# Designing a helical minibinder for an acidic PepSY-like surface

A surface crowded with carboxylates poses a particular chemical problem. Aspartate and glutamate are well solvated, so a binder must pay to displace their water, and a salt bridge may barely repay that cost. The site here is such a surface, spread over the strands and loops of a putative beta-lactamase-inhibitor-like PepSY-like domain-containing protein from Pontibacter.

The target sequence is: MKLMTMSFLAASFFSLSTLPFIDQDQDIPQSEVPSVVLNALSSAYPNAASVEWEKVKDIYEAEFDIDTKEYTVQLSATGTILQTKQDLGDTELPEAVKSAIAANYKNYKLDDADLLEKDGRQYYQVELDGRLKDKKLVLDAAGKEQNNVSYWD

The starting binder, 64 residues forming two helices joined by a loop, is: QQQVRQKLKQLFKQRRRLRRQLRRFMRQNPGGGNREIRRIKKQMKQRLKEMRREMEELAQEIAQ

Co-folded model of the target and the binder:
């Protein structure tokens, strides 16, 4: 095992100007995606374009865009949609969510927001940037934190 | 108009690649890590936000 080689690869990651041109080996080709999974995605998102696939253990993740919104969809190998998320801008969060963040996390800046759909329910997951560390929250539309719902990275 | 659509398509692909790289970086560095790791995360996230805003502006130009 050559630990120095692994550290050098991590150091190379700091050169952001060259990173967009390095295609990592984490994608799988569509030909390796079960047809039941492909059909499930196309039925739910018929307008998805340029779908990119990853396999994480026995779970398939699709990334694509529709209009100006980016989606990530997680599917089982049998074509069940397990959860989805779509990027949100600051203005796309419900006012109740923005108010709850402002009231309860005064020294944090909103860094990232997604609309999360899981188990037939919608949530708002946010990452807040703090001076010393970040916070990852999942809230409902009324701004109530949902401790039983995991933030999806 | 075709220049705008082409640029928008390029930005989608570039942003998707950067988001994937950030996801891998975060998986390799759970818990936020040290100061340098946090700086890199912030730089990547800031670039993603900038790209999103540019994409929204281009989409508005196409819609007009």

All structures and changes in binding described here are computed, and none has been checked by experiment. Each round mutates the working design, the best so far, and is compared with it. Mutations always refer to the binder.

## 1. Phe25Tyr and Arg52Lys

This pair ranks level with the starting design. In helix 2, Arg52 lies against target Asp87 and Leu88 and hydrogen-bonds to the Asp87 backbone, though it sits near the like charge of target Lys69. Lysine keeps the charge but only grazes target Leu88 and Asp112. In helix 1, Tyr25 reaches target Pro20 and Ile22, where phenylalanine had no steady partner. Gain and loss may cancel, and neither mutation is kept.

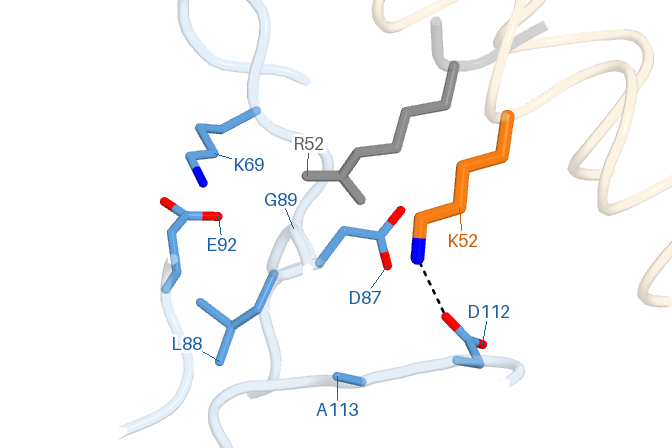
Arg52Lys near target Lys69, Asp87, Leu88 and Asp112, with the old side chain gray, the new one orange and target residues blue. In every panel, a dashed line is a polar contact in that particular model; some don't hold up in repeat predictions, and the text doesn't count them.

## 2. Arg19Lys and Lys42Phe

The prediction shows no real change. In helix 1, Arg19 forms a salt bridge with target Asp87 but lies close to target Lys85. Lysine avoids that like charge and bridges both Glu70 and Asp87. In helix 2, however, Phe42 gives up the lysine's salt bridge to target Asp129 and finds no replacement. One effect may offset the other, and the starting design stays.

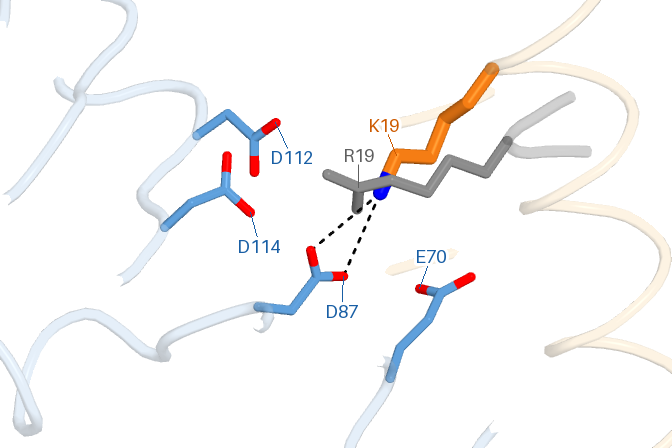
Arg19Lys with target Glu70, Asp87 and Asp112.

## 3. Arg15Lys

Lysine at this helix 1 position scores about the same as arginine. Both rest against target Glu70 and form salt bridges with Glu70 and Asp87, which suggests that either cation serves here. The mutation is not adopted.

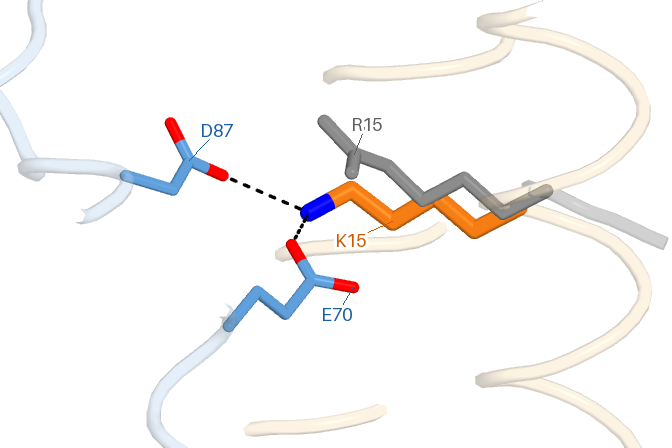
Arg15Lys beside target Glu70 and Asp87.

## 4. Arg19Asn and Phe25Lys

These helix 1 mutations leave the ranking essentially unchanged and are set aside. Neutral Asn19 loses the salt bridge to target Asp87, but also the unfavorable approach to target Lys85. Position 25 has no steady partner before or after. Arg19 therefore seems to contribute little on balance.

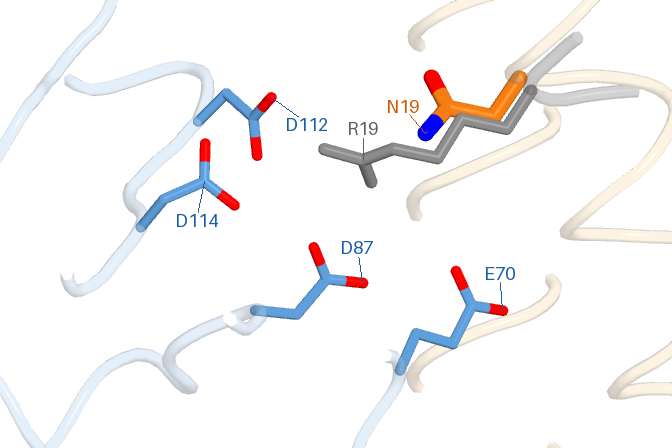
Arg19Asn with target Glu70, Asp87 and Asp112.

## 5. Gly31Asp and Met44Phe

Together these are expected to enhance affinity, and both enter the working design. Met44 in helix 2 has no steady contact, whereas the phenylalanine ring settles against Leu19 in the target's hydrophobic N-terminal stretch. Asp31, replacing a loop glycine that had no partner, comes near target Asp134, an apparently unfavorable pairing.

The pose also shifts, bringing binder Arg20 against target Glu63 and binder Arg24 against target Asp25. New nonpolar contact is a plausible source of the gain, but neither mutation is tested alone.

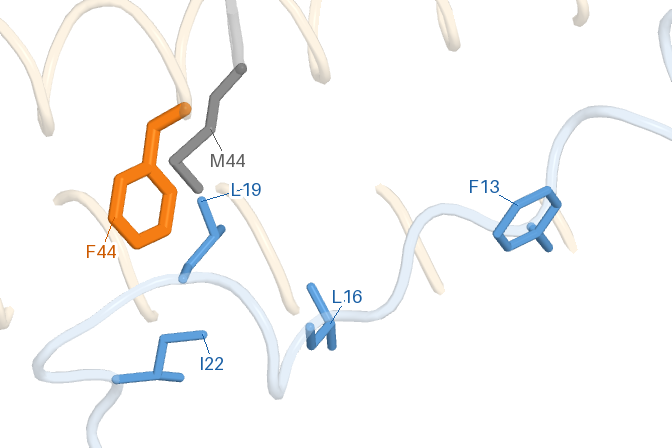
Met44Phe among target Phe13, Leu16, Leu19 and Ile22.

## 6. Arg24Tyr and Glu57Asn

The variant comes out even with the working design and is not kept. Arg24 in helix 1 lies along target Asp25 and Gln26 and bridges Asp25 and Glu54. Tyrosine instead meets target Ile22 and Gln24, so its ring contacts may compensate for the lost charge pairs. Position 57 in helix 2 stays clear of the target.

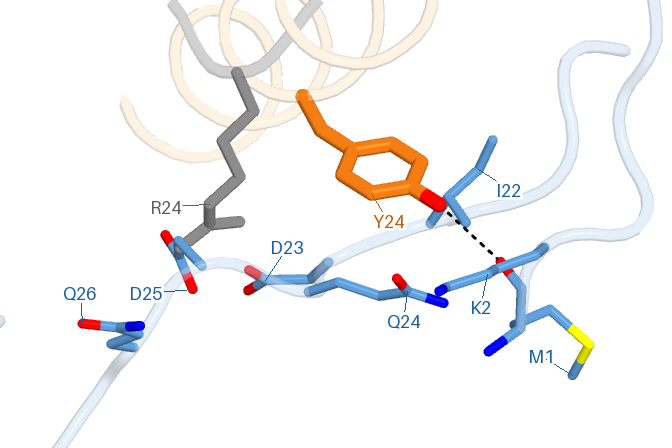
Arg24Tyr near target Ile22, Gln24, Asp25 and Gln26.

## 7. Asn29Ala and Arg52Val

This combination ranks lower and is dropped. In the working design, Arg52 forms a salt bridge with target Asp87, and the short, uncharged valine reaches no steady partner. Loop position 29 makes no lasting contact in either form. The lost bridge is the likelier cause, although the pose moves and a loop mutation could act indirectly.

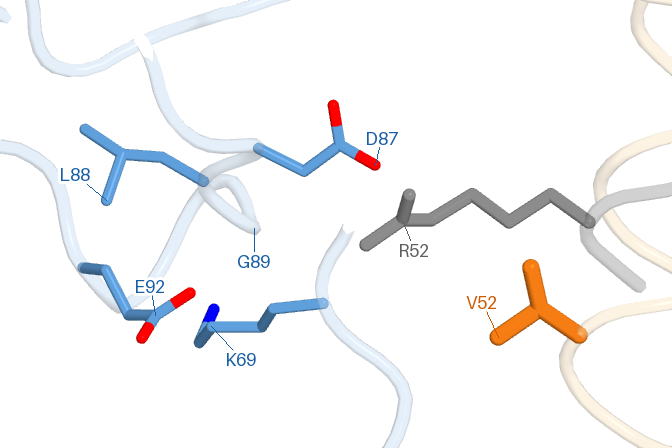
Arg52Val with target Lys69, Asp87 and Leu88.

## 8. Gln43Ile and Arg52Met

The pair is expected to reduce affinity, so the working design stands. Both positions are in helix 2, and 43 has no steady target contact. Methionine offers much of arginine's reach without its charge, and it only brushes target Asp87. Lysine at 52 was tolerated in round 1, while both neutral replacements fall behind. This points to a need for positive charge, though each came with a second mutation.

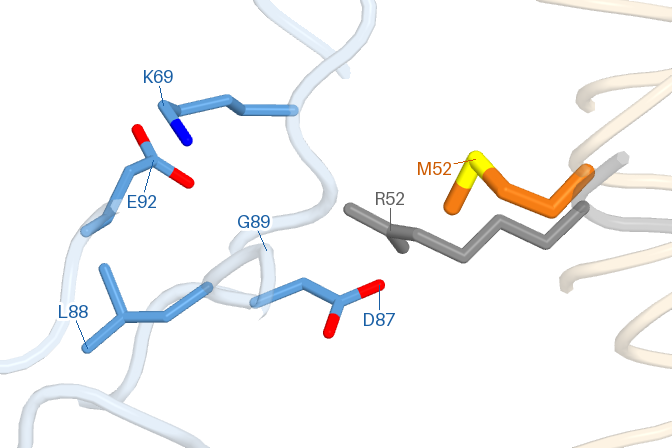
Arg52Met with target Lys69, Asp87 and Leu88.

## 9. Lys7Arg and Ile40Val

These conservative mutations score level with the working design and are not retained. Position 7 in helix 1 remains without a partner. Val40 in helix 2 skims target Ala10 and Phe14, which isoleucine did not steadily touch, while binder Phe44 leaves target Leu19 as the pose shifts. Losing that contact without a clear penalty casts some doubt on its importance.

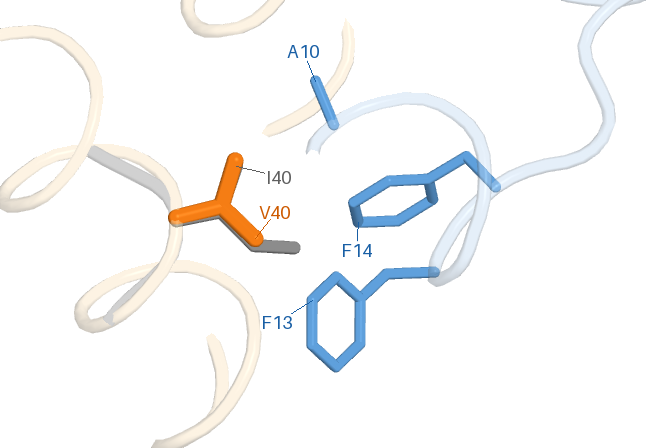
Ile40Val near target Ala10, Phe13 and Phe14, with the old binder laid onto the new pose.

## 10. Lys9Ser and Gln28Met

The ranking holds steady, and neither helix 1 mutation is carried forward. Position 9 has no lasting contact as lysine or serine. Gln28 only grazes target Asp23, whereas methionine nestles against target Ile22. That is a sensible nonpolar match, but it brings no evident benefit in this pair.

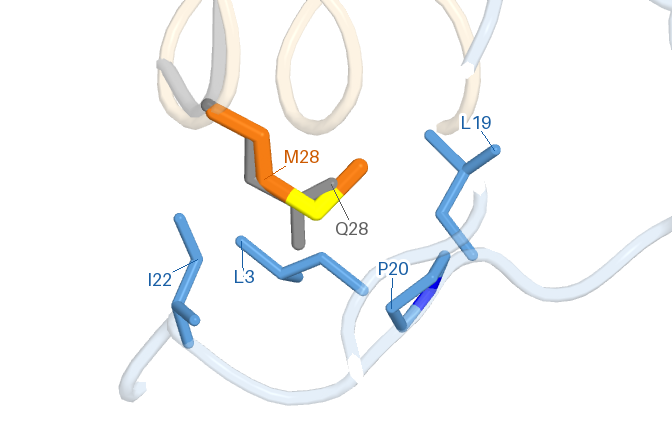
Gln28Met near target Leu19, Pro20 and Ile22, with the old binder superposed on the new pose.

## 11. Phe12Met and Gln28Arg

The prediction places this variant alongside the working design, which is unchanged. Phe12 in helix 1 covers target Asp65, Thr68 and Glu70, and methionine keeps Asp65 and Thr68. Arg28 lies against target Ile22 and Asp23 and hydrogen-bonds to the Ile22 backbone. Elsewhere, salt bridges form and break as the pose shifts, so the additions may be balanced by losses.

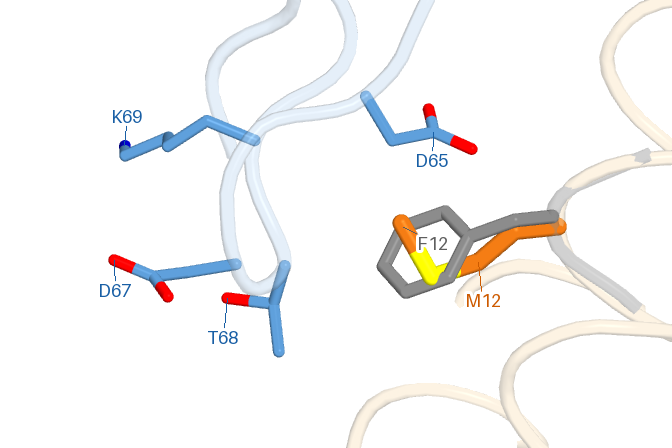
Phe12Met with target Asp65, Thr68 and Lys69, the old binder laid onto the new pose.

## 12. Arg19Lys and Lys49Arg

Exchanging these cations has no appreciable effect on the ranking, and both are left behind. Arg19 now only skims target Glu70, while lysine forms a salt bridge with it. In helix 2, Arg49 preserves the bridge to target Asp111 but loses the lysine's snug fit against that residue. A gain at 19 could be masked by this loss.

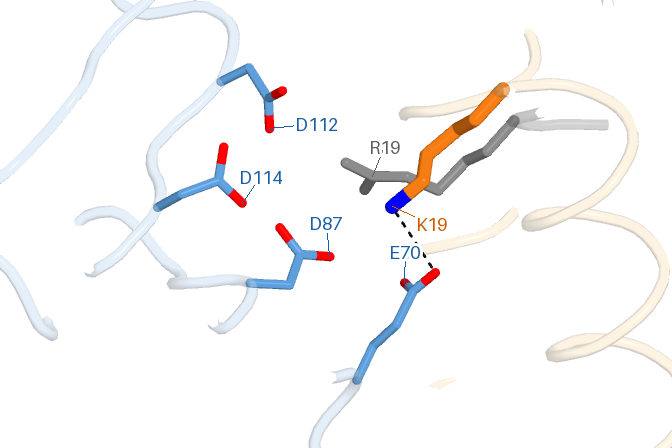
Arg19Lys with target Glu70, Asp87 and Asp112.

## 13. Arg19Tyr and Lys41Tyr

This variant ranks far worse and is discarded. Lys41 in helix 2 had bridged target Glu127 and Asp134, despite lying near target Lys136, and Arg19 had only slight contact with target Glu70. The mutant cannot be placed reliably on the target, so its contacts are unknown. Because asparagine was tolerated at 19, charge loss there seems an insufficient explanation. Losing Lys41, adding bulky rings, or both could be responsible.

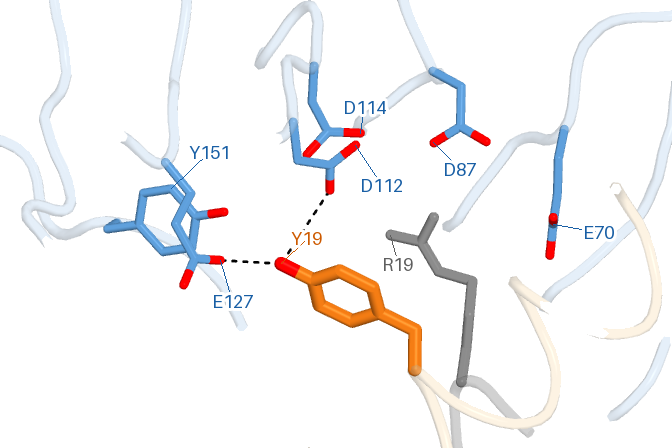
Arg19Tyr with target Glu70, Asp87, Asp112 and Tyr151.

## 14. Phe12Met and Arg19Lys

Combined, these mutations come out ahead in the prediction and join the working design. Met12 again retains target Asp65 and Thr68 while releasing Glu70. Lys19, in place of an arginine that hardly met Glu70, now rests against it and bridges both Glu70 and Asp87.

The flexible methionine may leave room for lysine to engage this acidic patch. Each mutation appeared earlier with other partners and gave no gain, so the credit belongs to the pair.

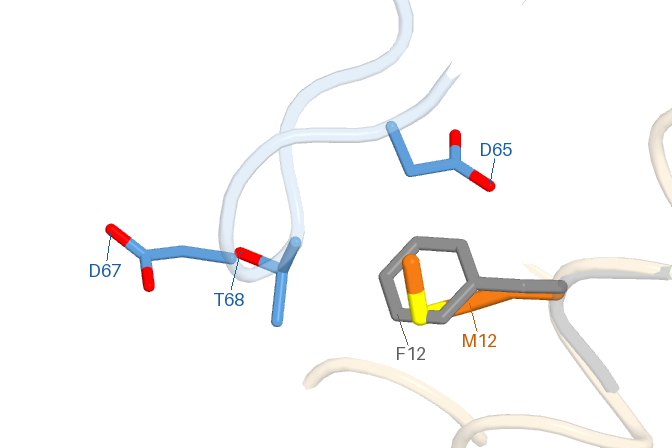
Phe12Met near target Asp65, Asp67 and Thr68, with the old binder superposed on the new pose.

## 15. Lys13Leu and Ala59Val

The new design scores above the previous one, and both mutations are kept. Leu13 in helix 1 lightly touches target Glu52, where lysine had no steady partner. In helix 2, Val59 grazes target Thr68 much as alanine did. These slight contacts do not explain the gain. The pose shifts, adding a bridge from binder Arg17 to target Glu52 but losing others, including binder Arg15 to target Glu70.

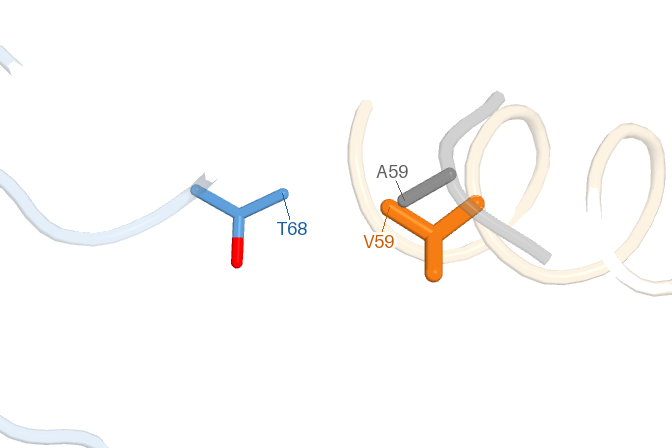
Ala59Val beside target Thr68.

## 16. Met55His

This single mutation is expected to enhance affinity and is adopted. Met55 in helix 2 has no steady contact, but histidine hydrogen-bonds to the backbone of Thr68 in a target loop. As the pose adjusts, binder Leu8 also meets Thr68 and binder Met12 extends over target Lys69 and Glu70, although binder Lys19 loses its Glu70 bridge. The gain belongs to His55, plausibly because a directional bond helps seat both helices around this loop.

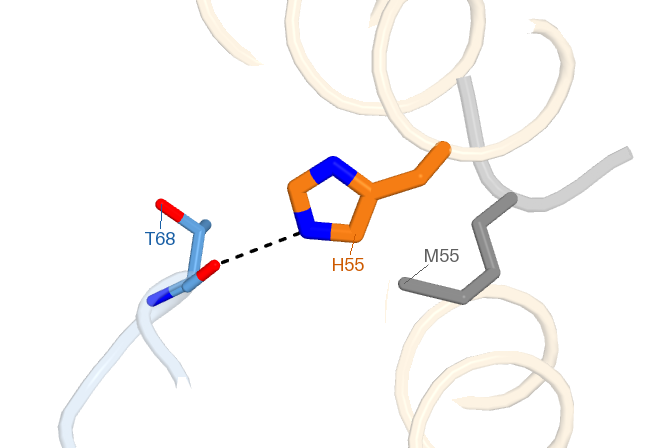
Met55His beside target Thr68.

## 17. Arg20His and Arg23Tyr

With these helix 1 mutations the design falls behind in the prediction, so both arginines stay. Arg20 bridges target Glu52, Glu54 and Glu63, whereas the shorter, mostly neutral histidine keeps only a hydrogen bond to Glu63. Arg23 bridges target Asp25 and Glu54 and touches Asp153, while tyrosine finds no steady partner. Removing cations from this dense acidic cluster probably causes the decline, though the two losses cannot be separated.

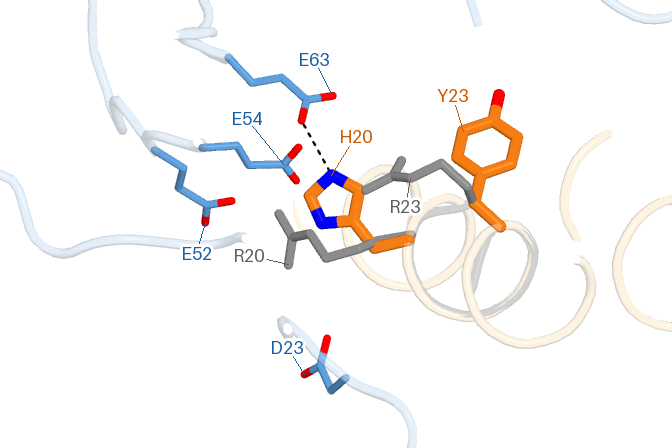
Arg20His and Arg23Tyr with target Glu52, Glu54 and Glu63, the old binder laid onto the new pose.

## The resulting design

The best design is the one from round 16, carrying Phe12Met, Lys13Leu, Arg19Lys, Gly31Asp, Met44Phe, Met55His and Ala59Val. It ranks far above the start, and its interface is predicted with confidence.

Its sequence is: QQQVRQKLKQLMLQRRRLKRQLRRFMRQNPDGGNREIRRIKKQFKQRLKEMRREHEELVQEIAQ

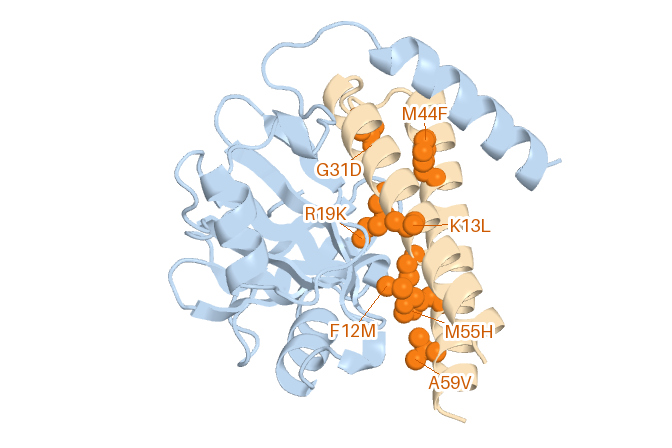
The final complex, with the target pale blue, the binder pale orange and side chains that differ from the start shown as orange spheres.

## What this target wants from a binder

The predictions favor long, positively charged side chains along both helices. In helix 1, Arg16, Arg17, Arg20, Arg23, Arg24 and Arg27 serve the cluster around target Asp25, Glu52, Glu54, Glu63 and Asp65. Arg15 and Lys19 pair with target Asp87, and lysine also appears acceptable at 15. In helix 2, Lys41, Lys45 and Lys49 engage target Asp111, Glu127, Asp129 and Asp134 between them. A cation is favored at 52, where arginine ends up hydrogen-bonded to the target Asp111 backbone.

Around target Thr68, the models favor a different chemistry: nonpolar Leu8, Met12 and Val59, with His55 supplying a backbone hydrogen bond. Histidine is the only adopted mutation whose benefit is shown in isolation.

The predictions argue against neutral hydrophobic residues at 52, replacing Arg20 and Arg23 together with histidine and tyrosine, and placing tyrosines at both 19 and 41. Extra contacts near target Ile22 bring no clear predicted gain, and even Phe44's contact with target Leu19 is absent from the final interface.